The target was a winged helix-turn-helix domain-containing protein from Betaproteobacteria.

Target sequence: MNRDAQLAAIMKAIPGNESVAQRARLVTALQKLGPITTLEARRHLDVLMPAARIHELRHGQGMNILTHRLLRETEAGNLHSVGVYALHPGKWRGA

Starting nanobody (VHH) binder, numbered sequentially along the chain: DVQLQASGGGSVQAGGSLRLSCVASQNISSFDPMGWYRQVPGSQRERVALIAFVLKIYAGSVEGRFTISRDNAKNSIYLQMNNLKPEDSAVYYCRALVDRIYWGQGTQVTVSS

Modelled complex:
């Protein structure tokens, strides 16, 4: 099963524009698929402001979600930084 | 394949309560969203309640009256339905997202005025 199909299944299963629906899609993806890029969150999970939803998961649910940066080469040959969210064990310690 | 068994439906007068249960045939992790949907003849199924990890989503028409809960040890979810109204009458279906979407058979809820 490819990753795009798994993301689409989550979107189909948990539709809606409410912040709680967006958070439910994000938490499901993080737990089932591992790290999720900010682009995947916007494009495939219909989460327009991923940082806001991640803030809510961290502070409302205590989820230890870390933000990482990865370098990716574009088709034009340039390096661009891509944000990635990853769920880790334990509780969120930042305030 | 996952099989879902829904139960707890029945007939009740308006203002009454019912508790629906859904048991999965194999262990369902807390990572697997589960929910309750309902359908009246001639309409599409509508989401009533969904639980994803500890996050709960309710249809506006049932918020404050219905509560979804999950007992991972019993491989089950529940729907506590309080202050039932005639418009809550429907066939209620359990659903899970595991590798794909699985549906249980429905259980009829009939609320008389």
């Amino acid at each position: 099963m490819n990753r795009d199909a798994q993301l689409a299944a989550i979107m189909k299963a948990i539709p809606g524009n409410e912040s709680v629906a967006q958070r439910a899609r994000l938490v499901t993806a993080l737990q089932k698929l591992g790290p999720i890029t900010t682009l995947e969150a916007r494009r495939h999970l219909d989460v327009l402001m991923p940082a806001a939803r991640i803030h809510e998961l961290r502070h409302g649910q205590g989820m230890n979600i870390l933000t990482h940066r990865l370098l990716r080469e574009t088709e034009a040959g340039n390096l661009h930084s891509v944000g990635v969210y990853a769920l880790h064990p334990g509780k969120w310690r930042g305030a | 394949d996952v099989q879902l068994q829904a139960s707890g439906g029945g007939s009740v007068q308006a203002g009454g309560s019912l508790r629906l249960s859904c048991v999965a045939s194999q262990n369902i992790s807390s990572f697997d969203p589960m929910g309750w949907y309902r359908q009246v003849p001639g309409s599409q199924r509508e989401r009533v309640a969904l639980i994803a990890f500890v996050l709960k989503i309710y249809a506006g028409s049932v918020e404050g009256r219905f509560t979804i809960s999950r007992d991972n040890a019993k491989n089950s979810i529940y729907l506590q339905m309080n202050n039932l109204k005639p418009e809550d009458s429907a066939v209620y279906y359990c659903r899970a997202l595991v590798d794909r979407i699985y549906w249980g058979q429905g259980t009829q809820v009939t609320v008389s005025s």

All structures and binding outcomes were computed, and none was measured.

In silico, Leu50 to Val in the binder's CDR2 raised predicted affinity for the target. Leu50 had packed against target Ile14, whereas the shorter valine only grazed Ala13 and Ile14. Elsewhere, binder Tyr37 gained a hydrogen bond to the target's Ala13 backbone, and binder Arg47 and Leu55 gained packing on target Pro15 and Val20, although binder Ala52 and Val54 lost theirs on target Ala24 and Gln61. The smaller side chain may have let the framework settle closer. The edit was carried forward.

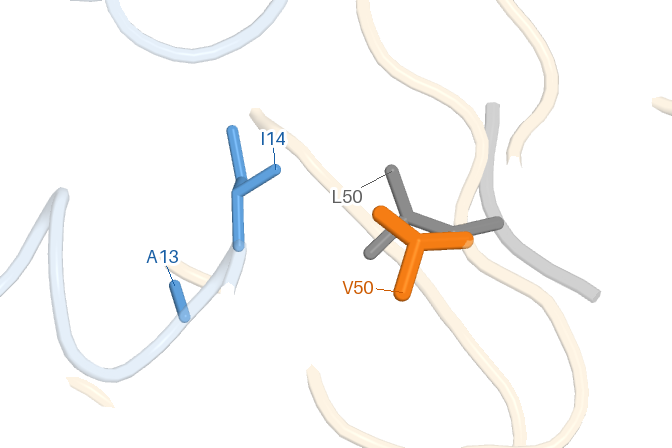
Leu50 to Val beside target Ala13 and Ile14, with the old side chain gray, the new one orange and target residues blue. Here and below, any dashes link polar atoms that lie close in one sampled model; the description keeps to bonds found in a majority of the models.

The variant with Phe31 to Asn and Asp32 to Asn, both in CDR1, was predicted to be comparable to the best design so far. Asn31 retained contact with target Gln31 but not Val27, and Asn32 gave up the salt bridge to target Lys32. Binder Leu55 also lost contact with target Val20. Neither the aromatic ring nor the charge pair appeared essential, and the edits were not kept.

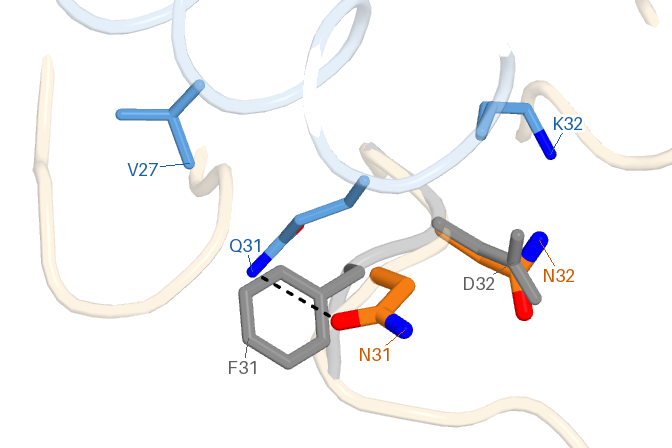
Phe31 to Asn and Asp32 to Asn, with target Val27, Gln31 and Lys32.

Phe53 to Trp and Val54 to Arg were assessed together in CDR2; the modelled binder outperformed the best design so far. Trp53 preserved the packing on target Val27 and Met63 and added Gln61, which residue 54 only brushed before and after. The broader indole plausibly covered this partly hydrophobic patch more fully, although neither edit was tested alone. Both were carried forward.

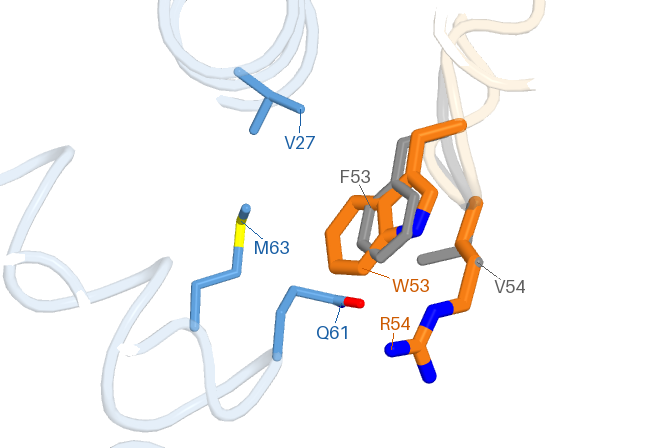
Phe53 to Trp and Val54 to Arg, with target Val27, Gln61 and Met63.

Asp32 to Trp in CDR1 with Leu97 to His in CDR3 was predicted to lower affinity sharply. Asp32 had paired with target Lys32, and Leu97 had rested on target Ala9, Ile10 and Ala13, but the variant could not be placed reliably on the target. A bulky tryptophan may have obstructed the interface, or a polar histidine may have suited the nonpolar helix face poorly. Both edits were discarded.

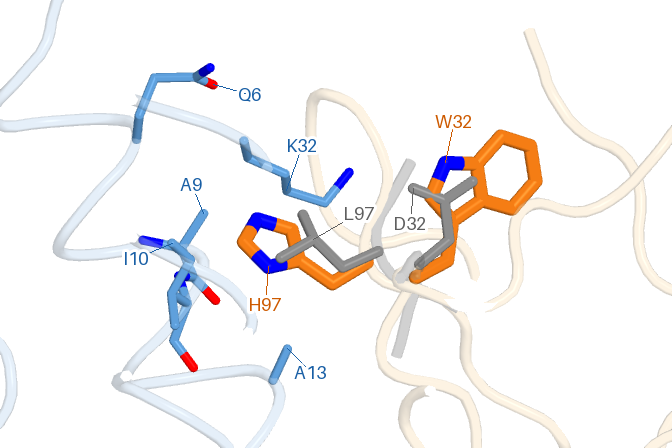
Asp32 to Trp and Leu97 to His laid onto the earlier design's pose, with target Gln6, Ala9, Ile10, Ala13 and Lys32.

The binder with Asp99 to Val and Arg100 to Leu in CDR3 was a weaker predicted hit than the best design so far. Both original residues had only skimmed target Met1; Val99 did likewise, while Leu100 packed against it. Binder Arg54 also gained a hydrogen bond to the target's Gln61 backbone. These gains did not explain the decline, and the edits were dropped.

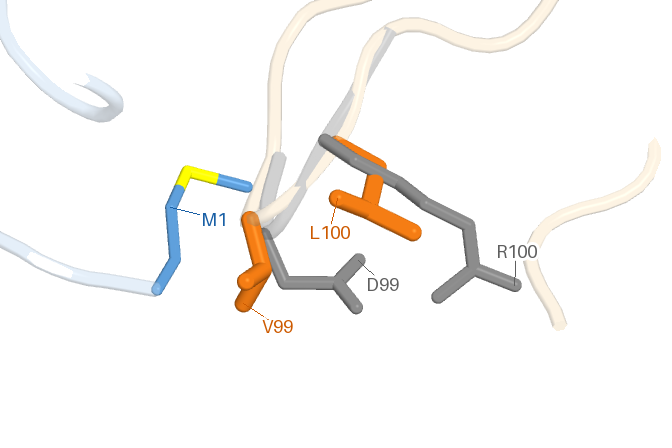
Asp99 to Val and Arg100 to Leu, with target Met1.

With Phe31 to His in CDR1 and Ile101 to Leu in CDR3, the binder was computed to outperform the best design so far. His31 stayed against target Gln31 but left Val27. Leu101 kept the isoleucine's contacts with target Lys12 and Ala13 and also reached Ala9, while binder Arg95 lost its hydrogen bond to the Ala13 backbone. Leucine's shape may have fitted this helix better, but its contribution was not isolated. Both edits were retained.

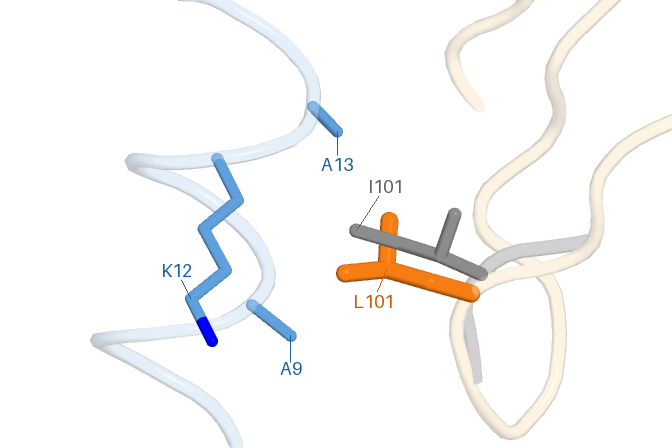
Ile101 to Leu, with target Ala9, Lys12 and Ala13.

In silico, Pro33 to Leu in CDR1 greatly lowered expected affinity. Leucine kept proline's contacts with target Ile14 and Thr28 and added Ala13. Binder Arg95 gained packing on Ala13 but lost its hydrogen bond to the target's Lys12 backbone, and binder Arg47 and Leu97 lost packing on target Pro15 and Ala13, respectively. The compact, rigid proline probably supported the loop while leaving room for its neighbours. It was left in place.

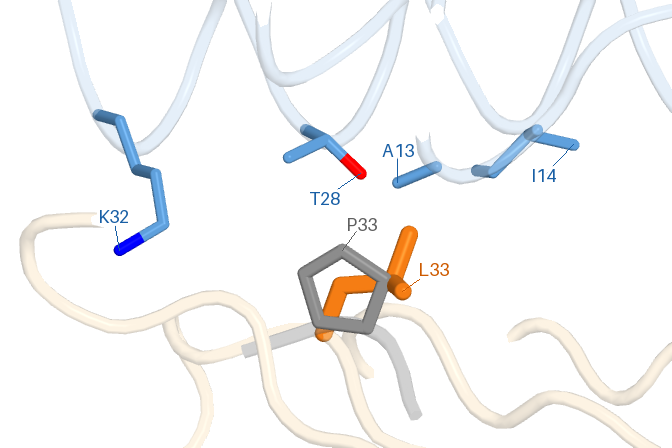
Pro33 to Leu, with target Ala13, Ile14, Thr28 and Lys32.

The variant with Asp99 to Arg in CDR3 was a predicted hit comparable to the best design so far. Either side chain made only glancing contact with target Met1, which may explain why reversing the charge mattered little. The edit was not adopted.

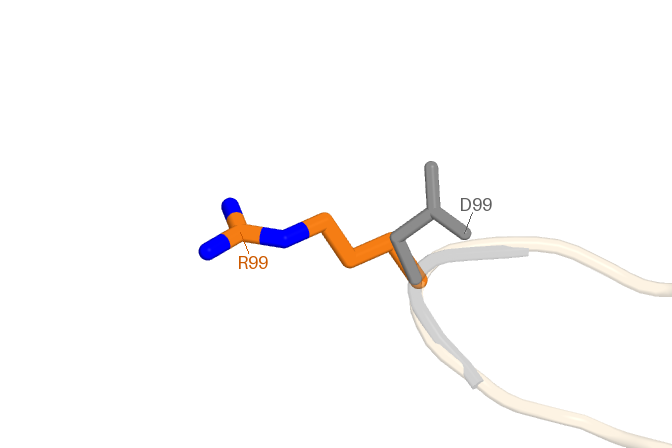
Asp99 to Arg, with no target residue near enough to be drawn.

Arg95 to Ala and Arg100 to Tyr were assessed in CDR3; the modelled binder performed like the best design so far. Ala95 lost both the packing on target Lys12 and the hydrogen bond to its backbone, while Tyr100 settled against target Met1. Binder Tyr37, Trp53 and Ile57 gained packing on target Ala13, Gln31 and Ala24, whereas binder Val50, Leu97 and Leu101 lost it on target Ile14, Lys32 and Ala9. Gains and losses may have cancelled out. Neither edit was kept.

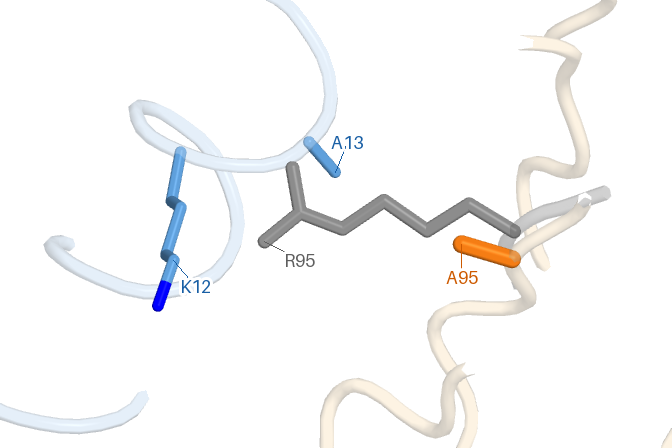
Arg95 to Ala, with target Lys12 and Ala13.

Ile57 to Leu in CDR2 with Arg100 to His in CDR3 left computed affinity essentially unaltered. Leu57 still covered target Val20 and Ala21 and extended to Ile14, and His100 lay against target Met1, which arginine had scarcely reached. The extra packing brought no evident benefit, and the edits were set aside.

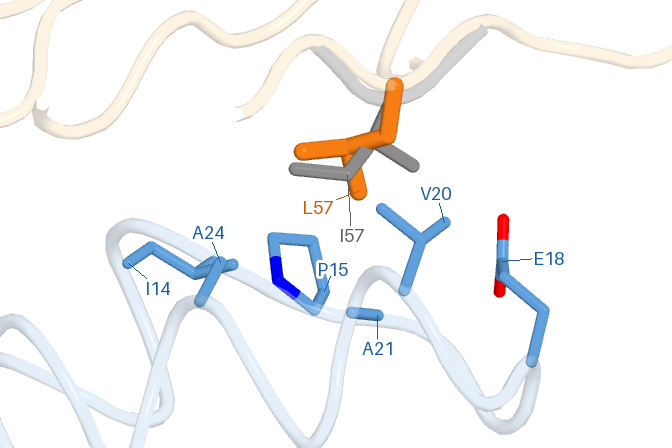
Ile57 to Leu, with target residues including Ile14, Val20 and Ala21.

The binder with Arg95 to Lys and Val98 to Leu in CDR3 was predicted to match the best design so far. Lys95 preserved the hydrogen bond to the target's Lys12 backbone, though not the packing. Residue 98 still bonded to target Lys32 through its own backbone, an interaction that need not depend on the side chain. These conservative edits were not carried forward.

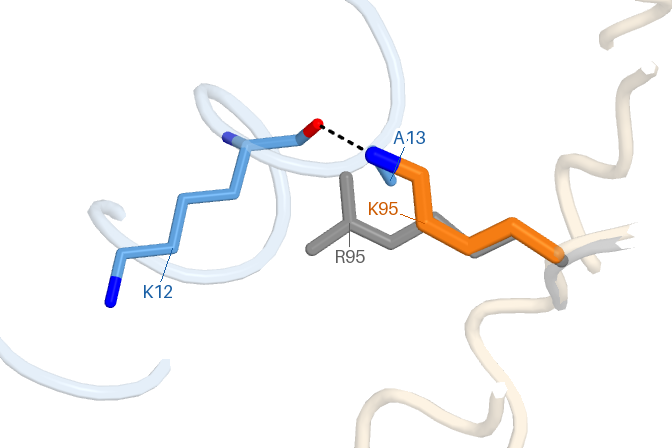
Arg95 to Lys, with target Lys12 and Ala13.

Val50 to Ala and Ile57 to Leu were assessed in CDR2; in the prediction, the binder underperformed the best design so far. Val50 had by now come to rest on target Ile14, but alanine made no consistent contact. Leu57 stayed on target Val20 and Ala21. Binder Arg47 and Leu101 lost packing on target Pro15 and Ala9, binder Ala52 and Trp53 gained it on target Ala24 and Gln31, and binder Arg95 moved its hydrogen bond from the target's Lys12 backbone to that of Ala13. Because Leu57 had been tolerated in another pairing, an undersized residue 50 seemed the likelier cause. Both edits were rejected.

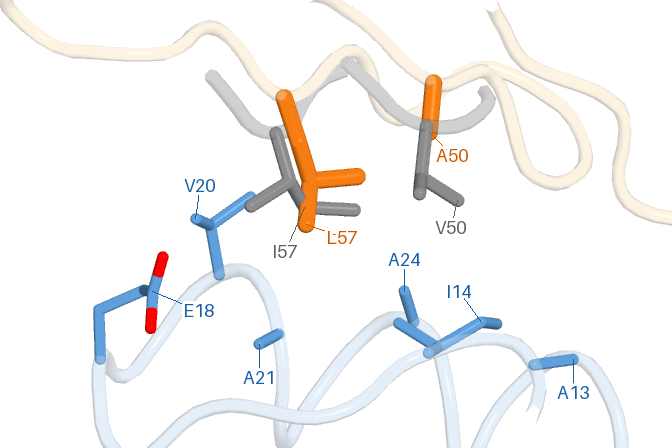
Val50 to Ala and Ile57 to Leu, with target residues including Ala13, Ile14, Val20 and Ala21.

His31 to Glu in CDR1 was not expected to alter affinity appreciably. Glutamate lay against target Gln31 as histidine had, suggesting that this contact needed no ring and tolerated a negative charge. His31 was kept.

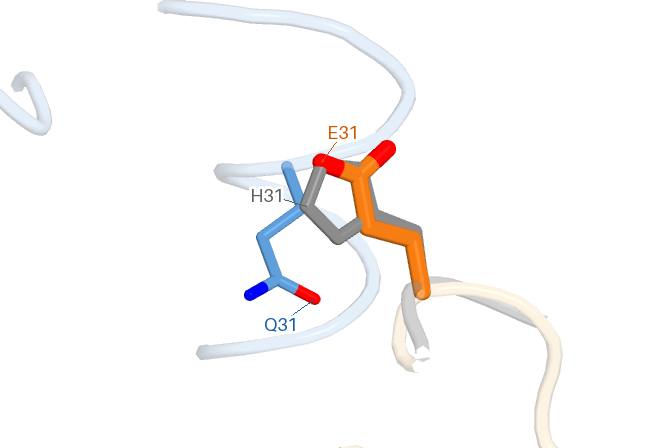
His31 to Glu, with target Gln31.

The variant with Ala52 to Ile in CDR2 and Val98 to Ile in CDR3 was a weaker predicted hit than the best design so far. Ala52 had lightly touched target Ile14, Ala24 and Thr28, whereas Ile52 packed against Ala24. Ile98 maintained the backbone hydrogen bond to target Lys32, and binder His31 gained a hydrogen bond to target Gln31. The contacts did not account for the result, although added bulk at either position may have been awkward to accommodate. Neither edit was adopted.

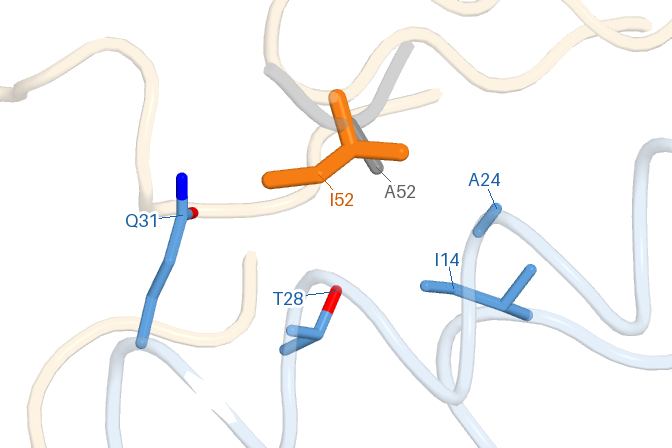
Ala52 to Ile, with target Ile14, Ala24, Thr28 and Gln31.

With Ile57 to Val in CDR2 and Arg100 to Ser in CDR3, the modelled binder performed like the best design so far. The shorter valine still reached target Val20 and Ala21, and serine gave up only a marginal contact with target Met1. Little seemed to depend on the removed atoms, and the edits were not retained.

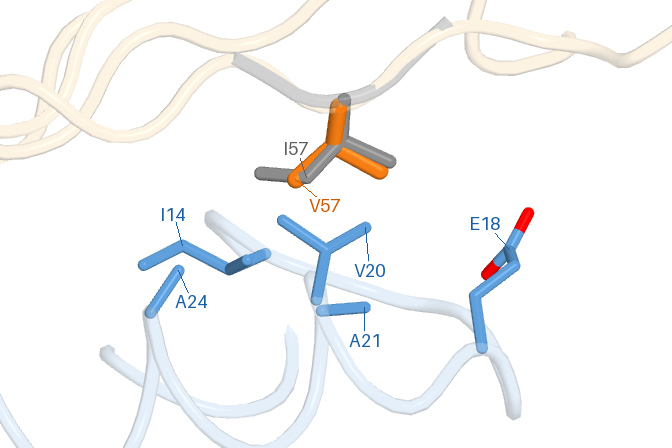
Ile57 to Val, with target residues including Val20 and Ala21.

In silico, His31 to Asn in CDR1 left predicted affinity about the same. Asparagine kept the packing on target Gln31 and added a hydrogen bond to it, which may merely have replaced bonds to water. The edit was not kept.

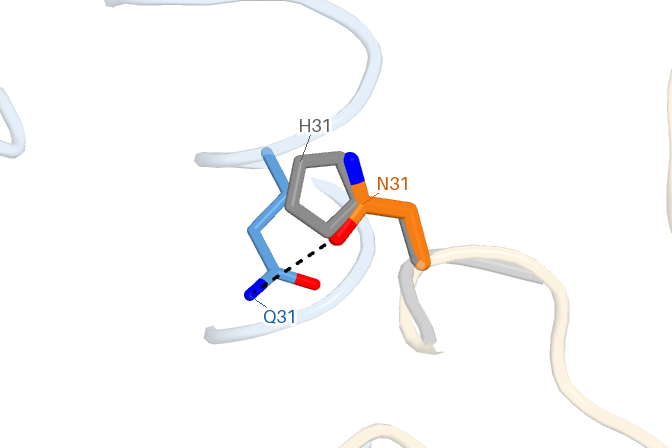
His31 to Asn, with target Gln31.

The best design overall combined Phe31 to His, Leu50 to Val, Phe53 to Trp, Val54 to Arg and Ile101 to Leu. It was predicted to be far better than the starting binder, and its interface was modelled with confidence.

Final sequence: DVQLQASGGGSVQAGGSLRLSCVASQNISSHDPMGWYRQVPGSQRERVAVIAWRLKIYAGSVEGRFTISRDNAKNSIYLQMNNLKPEDSAVYYCRALVDRLYWGQGTQVTVSS

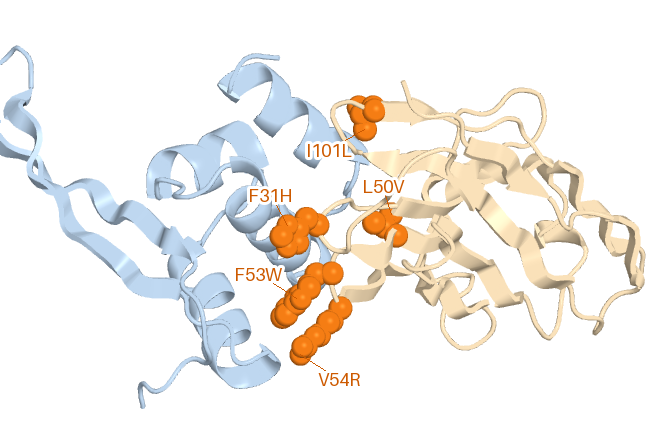
The final complex, with the target pale blue, the binder pale orange and side chains that differ from the start as orange spheres.

The predictions favored well-sized hydrophobic side chains against this target. Binder Leu97 and Leu101 covered the target helix around Ala9 and Ala13, while binder Pro33 and Val50 met target Ile14, with valine apparently preferable to both leucine and alanine. Binder Trp53, introduced with Arg54, spanned target Val27, Gln61 and Met63, and binder Leu55 lay on target Arg23, Ala24 and Gln61. Isoleucine, leucine or valine at binder position 57 served for target Val20 and Ala21.

Polar support came from binder Tyr37 and Arg47, which bonded to the target backbone at Ala13 and Pro15, from a salt bridge between Arg47 and target Glu18, and from the bond between the binder's residue 98 backbone and target Lys32. Binder positions 37, 47 and 55 were never varied. Position 31 accepted several polar residues, and the contacts of Asp32 and Arg95 appeared dispensable in the pairings tried.

The predictions most strongly disfavored leucine in place of binder Pro33 and the combination of Trp32 with His97. They also disfavored Ala50 with Leu57, Ile52 with Ile98, and Val99 with Leu100. No variant that added packing on target Met1 improved the design, and overall fit seemed to matter more than extra contacts.